# Minibinder variants against a Gfo/Idh/MocA family oxidoreductase

The target was a bacterial Gfo/Idh/MocA family oxidoreductase.

Target sequence: MSDKVRIAFVGCGGHASGALYPQFARIAEIDLVAVVDQIEEKRLVAQRTWGARRAYASVEEMLDKEKPEGVCISGPPQMHYEVGLQVLERGIPIFVEKPSAIDFQHAYDLAEAARKAGTFGMTAFMKRFATAYEKAKEITQREEFGPVSMVSVRYTHGAYPSIWGIEDRALVCLIGNQCHAFDLARYFGGDVTELYARLCDRGEGCFAFAVTLQFENGAVGLLNSNATDDPSWNIRETLNVSGLLCSVDVEDMIHVNYRPRERWAPELGPWREGLYALPHAVSFNLGGRWLGYEGELRHFAQCIRGEVENRSSLYDGAASLAIAEAIWESAKTGKPVRPKSHKPGQ

Starting binder sequence: SELLQRLLEIMRTPDPEAEAQAYLKELQDAMGFTADQLVQLVLGALEFMAENGELDKEVYEKVYARMKERGDTLENLAKVIVEVFLEAMQ

Co-folded model of the target and the binder:
Amino acid sequence: MSDKVRIAFVGCGGHASGALYPQFARIAEIDLVAVVDQIEEKRLVAQRTWGARRAYASVEEMLDKEKPEGVCISGPPQMHYEVGLQVLERGIPIFVEKPSAIDFQHAYDLAEAARKAGTFGMTAFMKRFATAYEKAKEITQREEFGPVSMVSVRYTHGAYPSIWGIEDRALVCLIGNQCHAFDLARYFGGDVTELYARLCDRGEGCFAFAVTLQFENGAVGLLNSNATDDPSWNIRETLNVSGLLCSVDVEDMIHVNYRPRERWAPELGPWREGLYALPHAVSFNLGGRWLGYEGELRHFAQCIRGEVENRSSLYDGAASLAIAEAIWESAKTGKPVRPKSHKPGQ
Amino acid sequence: SELLQRLLEIMRTPDPEAEAQAYLKELQDAMGFTADQLVQLVLGALEFMAENGELDKEVYEKVYARMKERGDTLENLAKVIVEVFLEAMQ
Repeated sequence: MSDKVRIAFVGCGGHASGALYPQFARIAEIDLVAVVDQIEEKRLVAQRTWGARRAYASVEEMLDKEKPEGVCISGPPQMHYEVGLQVLERGIPIFVEKPSAIDFQHAYDLAEAARKAGTFGMTAFMKRFATAYEKAKEITQREEFGPVSMVSVRYTHGAYPSIWGIEDRALVCLIGNQCHAFDLARYFGGDVTELYARLCDRGEGCFAFAVTLQFENGAVGLLNSNATDDPSWNIRETLNVSGLLCSVDVEDMIHVNYRPRERWAPELGPWREGLYALPHAVSFNLGGRWLGYEGELRHFAQCIRGEVENRSSLYDGAASLAIAEAIWESAKTGKPVRPKSHKPGQ
Repeated sequence: SELLQRLLEIMRTPDPEAEAQAYLKELQDAMGFTADQLVQLVLGALEFMAENGELDKEVYEKVYARMKERGDTLENLAKVIVEVFLEAMQ
């Protein structure tokens, strides 16, 4: 029998075409059996271009005829939620793009639906699978790094639009774009128990959030979530993680700089600051291997096979939205806010 | 994104069409894609940028419409991108 996992993909829009479909050619573990889109031209172009066996207008028909082992979903947040529930009802695991829903409650309900159906789902936080962030994660897990003391994330760009029927551009940016920064903070610092946020809104999609975070394990954090830092939508991102008298920095998902506590490293000679500089990642696959898109899709297949534990769950999707909502509330009220709990079974 | 930055830099060169063709060919070769695959990848990326406000929606729509008229080749993609981007810079 085939060693490949049979996967269907719902959504043939720009993000799927520009970032996700190109990865399947490099993932030997996956058989892309179907694509689904209501728009005929989009599904036929996607099928022809990326080699899906079949194209369907309907998710229901695809599920009935193909019986896939997993379903990837990329589109608007409401589609993520509705199609996600439909697939989970069949006991089939899902991979859903961020945000997994429009708000915390829907994302949490989606996660609980997977648990109740006896299956699982991923939220597509591809940065967890990016080369530089994986290296940084490995460094923070070394015994000599000690417990994480502080996590700082900068995630900045130019003006942000109004989308998904949400007129407030700052709010929709927290939900749809800044969720990566929130997830990185959790990935390195753990669960957030309280936050305090300030907002500067200059109008026309130009705004900035300054956020302080309290983590459950006692660490603290900072977010610079900024949509007025560049004339174009050119994302600039940095991660800084402090351990005990040491730190790791990631710059633009490419450069990893480790400053170890011990200035002597046997493998590096008598004295060296531990600098890990990755080659400039060619974005020639537009965020593939180096940005984590390939890794997250391979991970989905590996989870379906039972080979690995899910490292980017639907509960992580809910948790990121809980932070977005807490930031919004804190900025509006001027008070610290406790994010809603994303723990299973509550 | 790197794609948009490189395309904008290319628009400022003496021969943007030649530079765009060379860049797209370099991407195609590095990725190991067919011309059609690279065209659809680039169109998808431009559409996503337009949805997120990184690229003017009208610019994307013009690129898409002209590609639909001319066909999915790297030569056409390079020409169309240069035409539409330079018009927008007017």

All structures and binding outcomes described here were predicted by computation, and none was measured in an assay.

## Binder helix 3 and its flanking loops

Round 1 made F33Y, E47I and E54N in the starting binder, the first parent. Binder F33 had rested against target P22 and W50, and E54 against target W233. Binder E47 had touched target G14 and formed a salt bridge with target K42. Relative to the parent, the mutations seemed to strongly disfavor predicted complex formation. No reliable bound arrangement emerged. Isoleucine cannot keep a salt bridge, which offered one possible explanation.

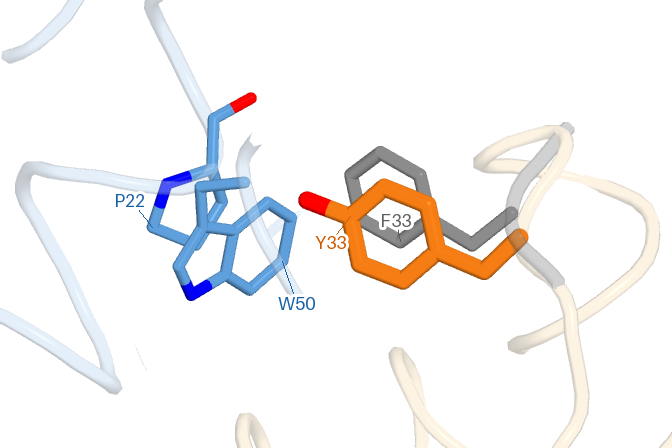
F33Y overlaid on the parent's pose near target P22 and W50, with the old side chain gray, the new one orange and target residues blue. These views use one predicted model apiece and draw its polar contacts as dashes; only those that persist from model to model count as bonds in the text.

Round 2 combined D36E, A45L and E47L. Binder D36 had hydrogen-bonded to target T49, A45 had grazed target G14 and G18, and E47 had paired with target K42. This combination worsened predicted binding greatly. The model could not place the binder with confidence. Losing the charge at position 47 was again a suspect, though either accompanying mutation could have contributed.

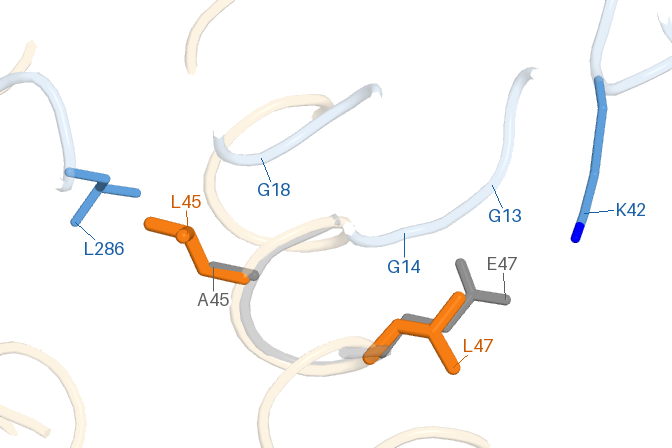
E47L and A45L overlaid on the parent's pose near target G14, G18 and K42.

Round 3 introduced M31R, Q37T and E54R. Binder M31 had lain against target F284 and N285, and E54 against target W233. Binder Q37 had touched target T49 and W50, hydrogen-bonding to the T49 backbone. By the model's reckoning, the variant was a far weaker binder than the parent. Its position on the target was unresolved. Threonine may have been too short to reach the backbone as glutamine had.

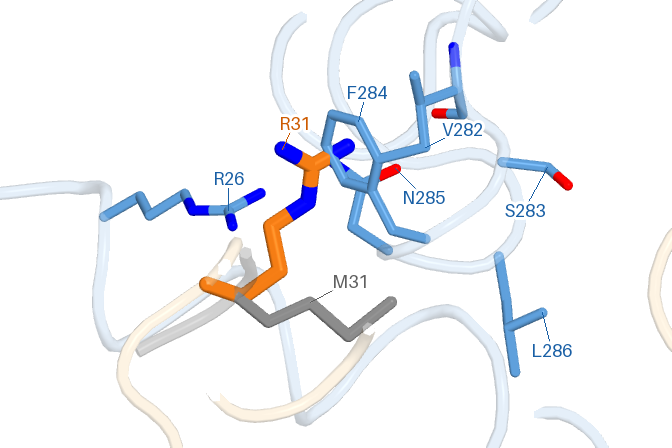
M31R overlaid on the parent's pose near target R26, F284 and N285.

Round 4 tested L41F, G44S and E51D. Binder L41 had nestled against target P22, W50 and L286. Binder G44 had skimmed target G14, H15, S17 and G18, while E51 had just reached target P161 and I163. Compared with the parent, the set appeared to sharply disfavor modelled complex formation. No dependable pose resulted. Glycine lets a helix approach another surface closely, so added bulk at 44, or at nearby 41, may have held the proteins apart.

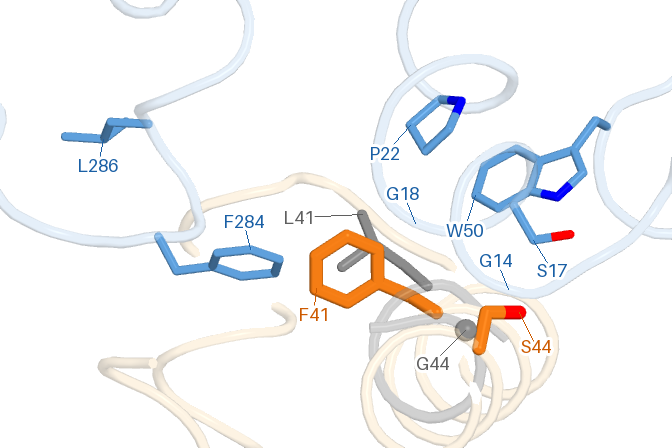
L41F and G44S with target G14, G18, P22 and W50.

Round 5 paired G44L with F48L. Binder G44 had lightly touched the target stretch from G14 to G18, and F48 had leaned on target H15. The pair made predicted binding much worse. The variant had no convincing placement, and crowding by a side chain at position 44 was again a plausible cause.

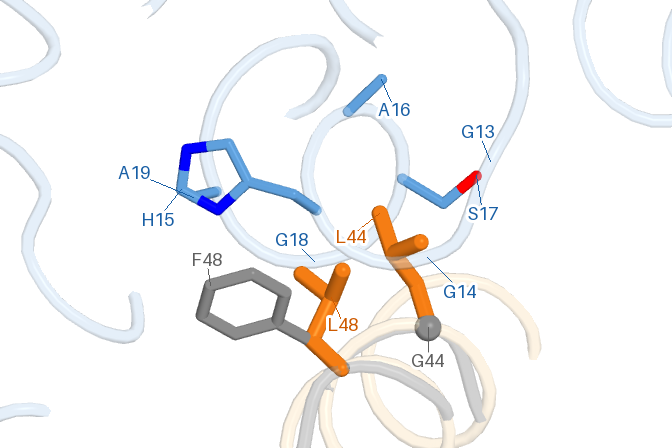
G44L and F48L overlaid on the parent's pose near target G14, H15 and G18.

Round 6 brought together Q40R, E51V and E54R. Binder Q40 had lain across target V45 and T49, E51 had brushed target P161 and I163, and E54 had met target W233. The model rated this a far weaker binder than the parent and settled on no pose. Removing two acids and adding two arginines may have suited a site bearing target K42 and R48 poorly.

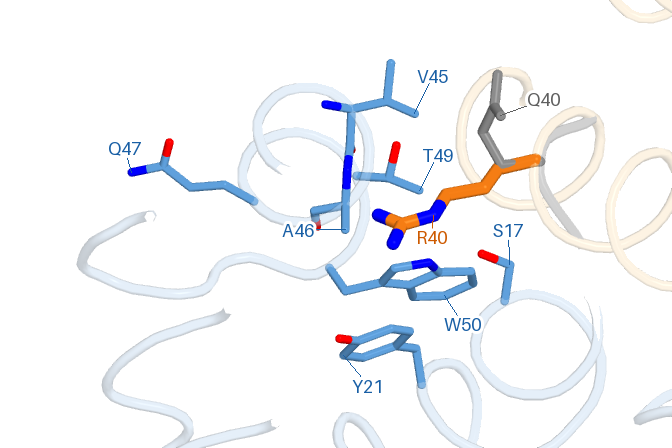
Q40R overlaid on the parent's pose near target V45 and T49.

Round 7 made G44S, F48S and E51I. Binder G44 and F48 had both faced the region around target H15, while E51 had made glancing contact with target P161 and I163. Against the parent, these mutations seemed to heavily disfavor predicted association. There was no trustworthy complex to inspect, but the result fitted the idea that position 44 had little room.

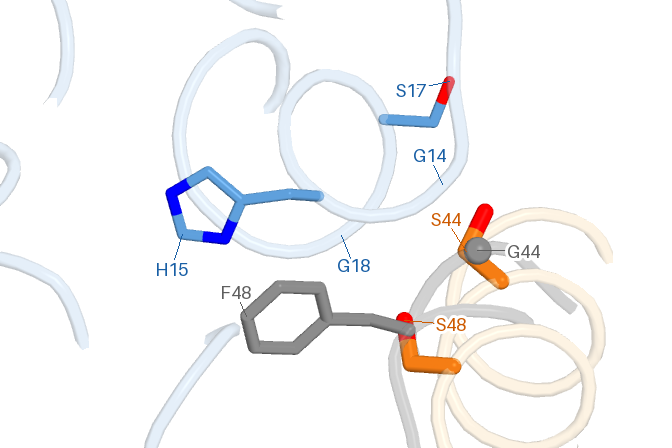
G44S and F48S with target G14, H15, S17 and G18.

Round 8 combined Q5M, F33Y and E51L. Binder Q5 had hydrogen-bonded to target N234, F33 had sat against target P22 and W50, and E51 had grazed target P161 and I163. The trio worsened computed binding severely, leaving the pose uncertain. As in round 1, tyrosine may have pushed a hydroxyl into a largely nonpolar contact, although F33Y was never tested alone.

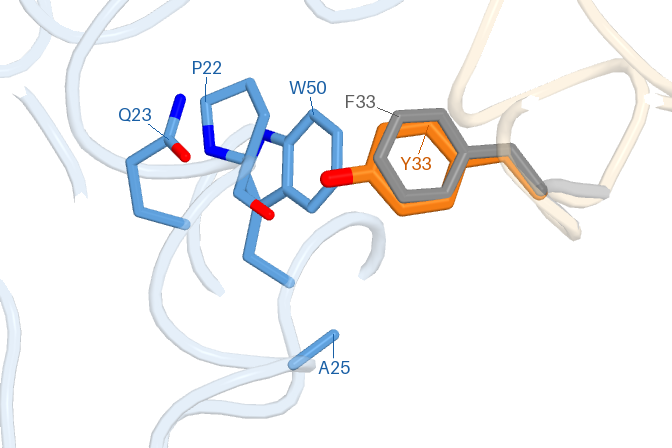
F33Y overlaid on the parent's pose near target P22, A25 and W50.

Round 9 paired E47H with N52V. Binder E47 had contacted target G14 and K42, and N52 had touched target W233. In the model's estimate, the variant bound far more weakly than the parent. No credible arrangement was found. Histidine is mostly uncharged at neutral pH, so it probably replaced glutamate poorly opposite the lysine.

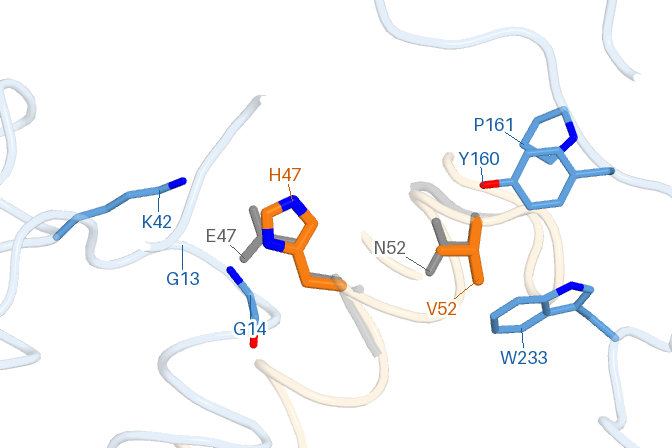
E47H and N52V overlaid on the parent's pose near target G14, K42 and W233.

## The target loops around I163 and W233

Round 10 tested A30G and E51F. Both original residues had made only light contact, binder A30 with target R26 and E51 with target P161 and I163. Relative to the parent, the pair seemed to disfavor predicted complex formation. Binder F51 settled against target I163 and W164, G30 kept no steady contact, and binder M31 gained a backbone hydrogen bond to target R26. These contacts did not explain the decline, though glycine may have destabilized binder helix 2.

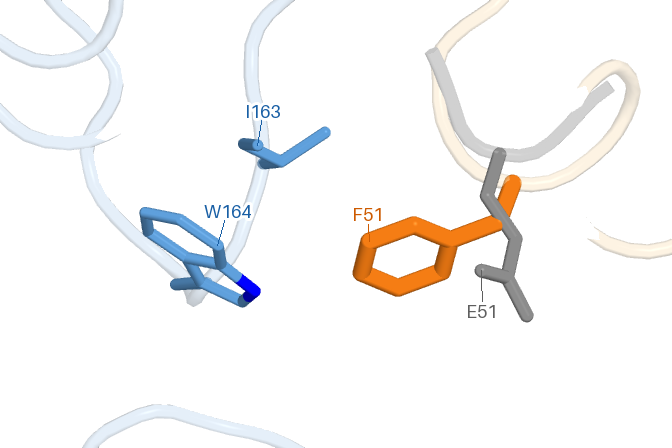
E51F with target I163 and W164.

Round 11 introduced Q5R and L86Q. Binder Q5 had touched and hydrogen-bonded to target N234, whereas L86 had made no lasting target contact. These mutations left predicted binding about where it was, and the parent was kept. Binder R5 only brushed target N234, and Q86 stayed out of the interface, suggesting that the hydrogen bond contributed little.

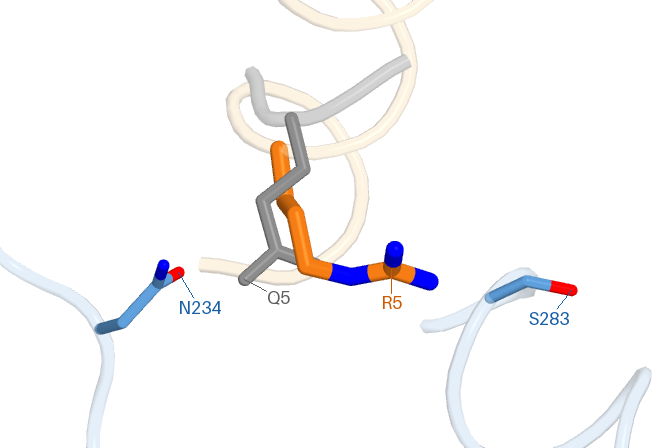
Q5R with target N234 and S283.

Round 12 made A45E, F48N and N52Y. Binder A45 had skimmed target G14 and G18, F48 had rested on target H15, and N52 on target W233. By the model's reckoning, this variant was a far stronger binder, and it became the parent with all three mutations. Binder E45 now pressed against target G18, N48 against target G14 and H15, and Y52 against target I163. Binder M31 also gained a backbone hydrogen bond to target R26. A compact polar residue at 48 may have fitted the glycine-rich target surface better, while the tyrosine ring gave the isoleucine a nonpolar partner. No mutation could be credited individually.

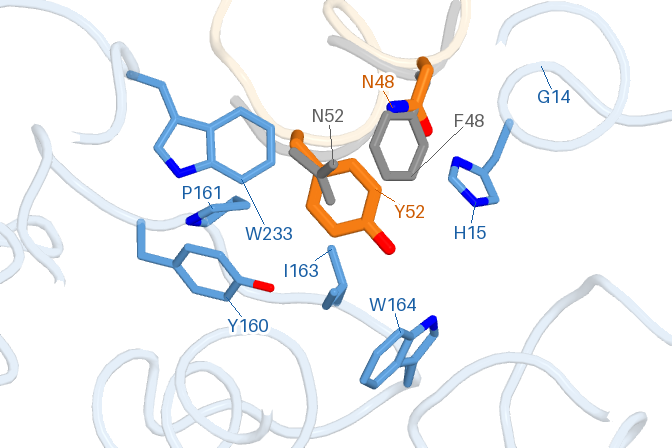
N52Y and F48N with target G14, H15, I163 and W233.

## The central helix and the surrounding rim

Round 13 applied Q40M, N48Q and E51M to the new parent. Binder Q40 had contacted target V45 and T49, N48 had met target G14 and H15, and E51 had just reached target P161 and I163. The set appeared to strongly disfavor modelled complex formation, and no reliable pose remained. A longer amide at 48 might have spoiled a close fit, but its effect could not be separated from those of the methionines.

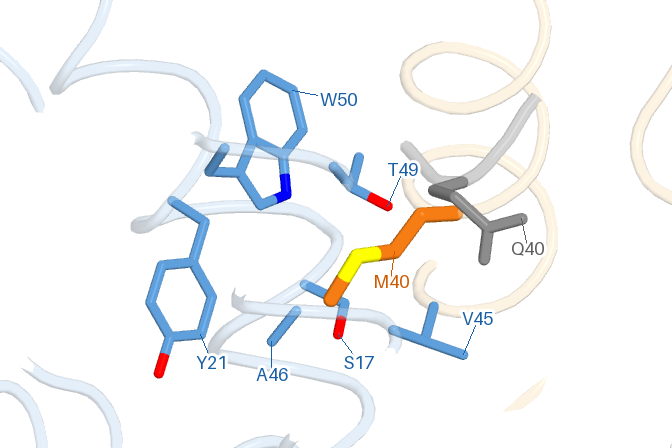
Q40M with target V45, T49 and W50.

Round 14 combined L3M, E54D and K68M. Binder L3 had touched target F284, E54 had lain against target W233, and K68 had formed a salt bridge with target E41. The combination worsened predicted binding. Binder M3 and D54 kept their partners, and binder E2 gained a hydrogen bond to target S283, but M68 scarcely reached target E41. The lost salt bridge was the most evident candidate for the cost.

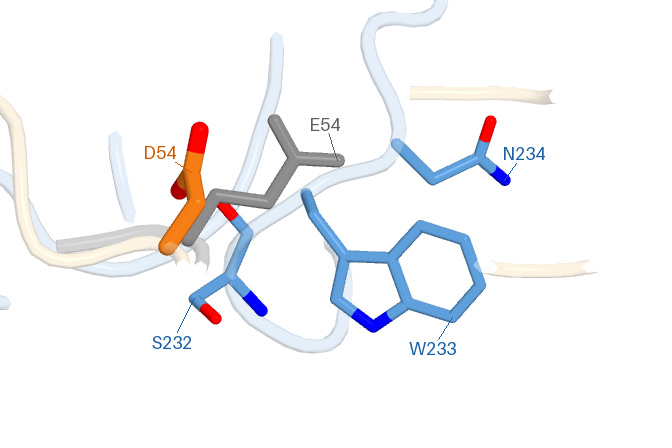
E54D with target S232, W233 and N234.

Round 15 paired L3F with E45Q. Binder L3 had rested against target F284, and E45 against target G18. The model judged the variant about as good a binder as the parent, which was retained. Binder F3 made no persistent contact, while Q45 stayed against target G18 and hydrogen-bonded to its backbone. Unless the two effects cancelled, neither the contact at 3 nor the charge at 45 seemed essential.

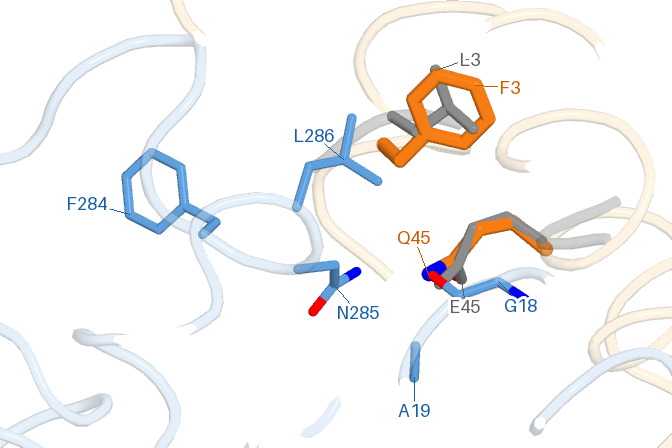
E45Q and L3F with target G18, F284 and N285.

Round 16 tested Q37D and E47Q. Binder Q37 had touched target W50 and bonded to the backbone of target T49, while E47 had paired with target K42. Relative to the parent, the mutations seemed to greatly disfavor predicted complex formation. The binder could not be placed reliably. Both swaps looked modest, yet aspartate lacks glutamine's hydrogen-bond donor and glutamine lacks glutamate's charge, so either could have broken a polar anchor.

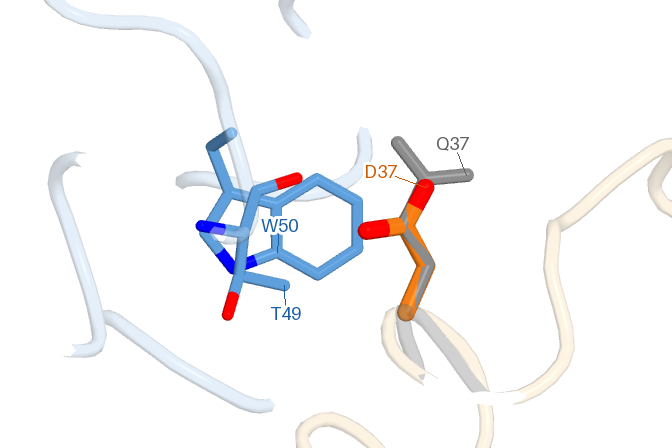
Q37D overlaid on the parent's pose near target T49 and W50.

Round 17 introduced E2G and L41T. In this parent, binder E2 had touched target S283, and L41 had contacted target G18, P22, F284 and N285. The pair improved predicted binding, and both mutations were kept. Binder G2 only grazed target S283, T41 sat against target G18, P22 and L286, and binder D36 gained a salt bridge with target R48. The smaller threonine may have let helix 3 seat more favorably, though E2G could also have contributed.

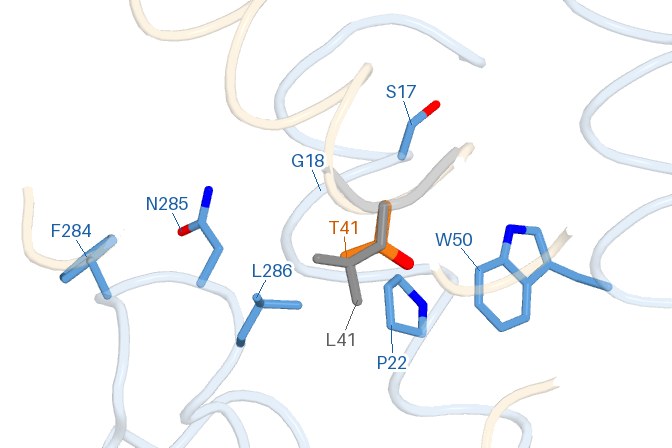
L41T with target G18, P22 and L286.

## The interface as a whole

The round 17 variant was the best overall, with predicted binding far better than that of the start. It carried E2G, L41T, A45E, F48N and N52Y.

Final binder sequence: SGLLQRLLEIMRTPDPEAEAQAYLKELQDAMGFTADQLVQTVLGELENMAEYGELDKEVYEKVYARMKERGDTLENLAKVIVEVFLEAMQ

Its interface was modelled with confidence. In this complex, binder L27 and M31 lay against target L286, binder E45 contacted target N285, and binder D72 joined D36 in pairing with target R48.

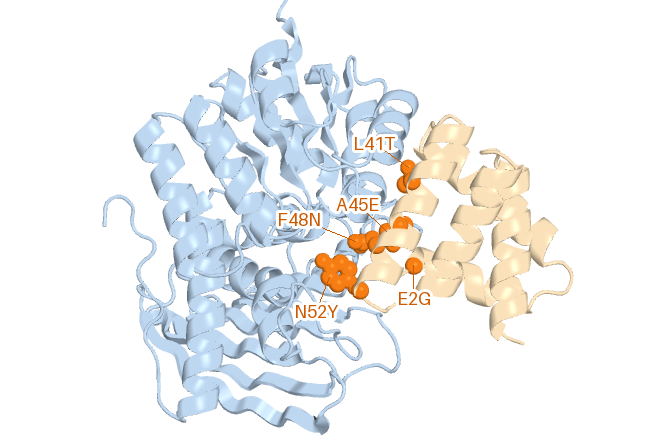
The whole final complex, with the target pale blue, the binder pale orange and side chains that differ from the start as orange spheres.

The predictions favored a binder whose helix 3 fitted closely against the target surface from G14 to P22. That meant glycine at binder position 44, with compact side chains such as threonine at 41 and asparagine at 48. Position 45 accepted glutamate or glutamine. Aromatic rings flanked this core, with binder F33 on target P22 and W50, and binder Y52 on target I163. The favored polar contacts were an acid at binder 47 for target K42, glutamine at 37 for the target T49 backbone, glutamine at 40 across target V45 and T49, lysine at 68 for target E41, and aspartate at 36 for target R48 and T49.

The predictions disfavored variants that gave binder position 44 a side chain, removed the charge at 47 or 68, shortened Q37, replaced Q40, or placed tyrosine at 33 or phenylalanine at 41. Every variant that replaced binder E51 or E54 also fared worse. Because mutations always came in groups, these preferences remained inferences, with recurring support for keeping G44 small and E47 negatively charged.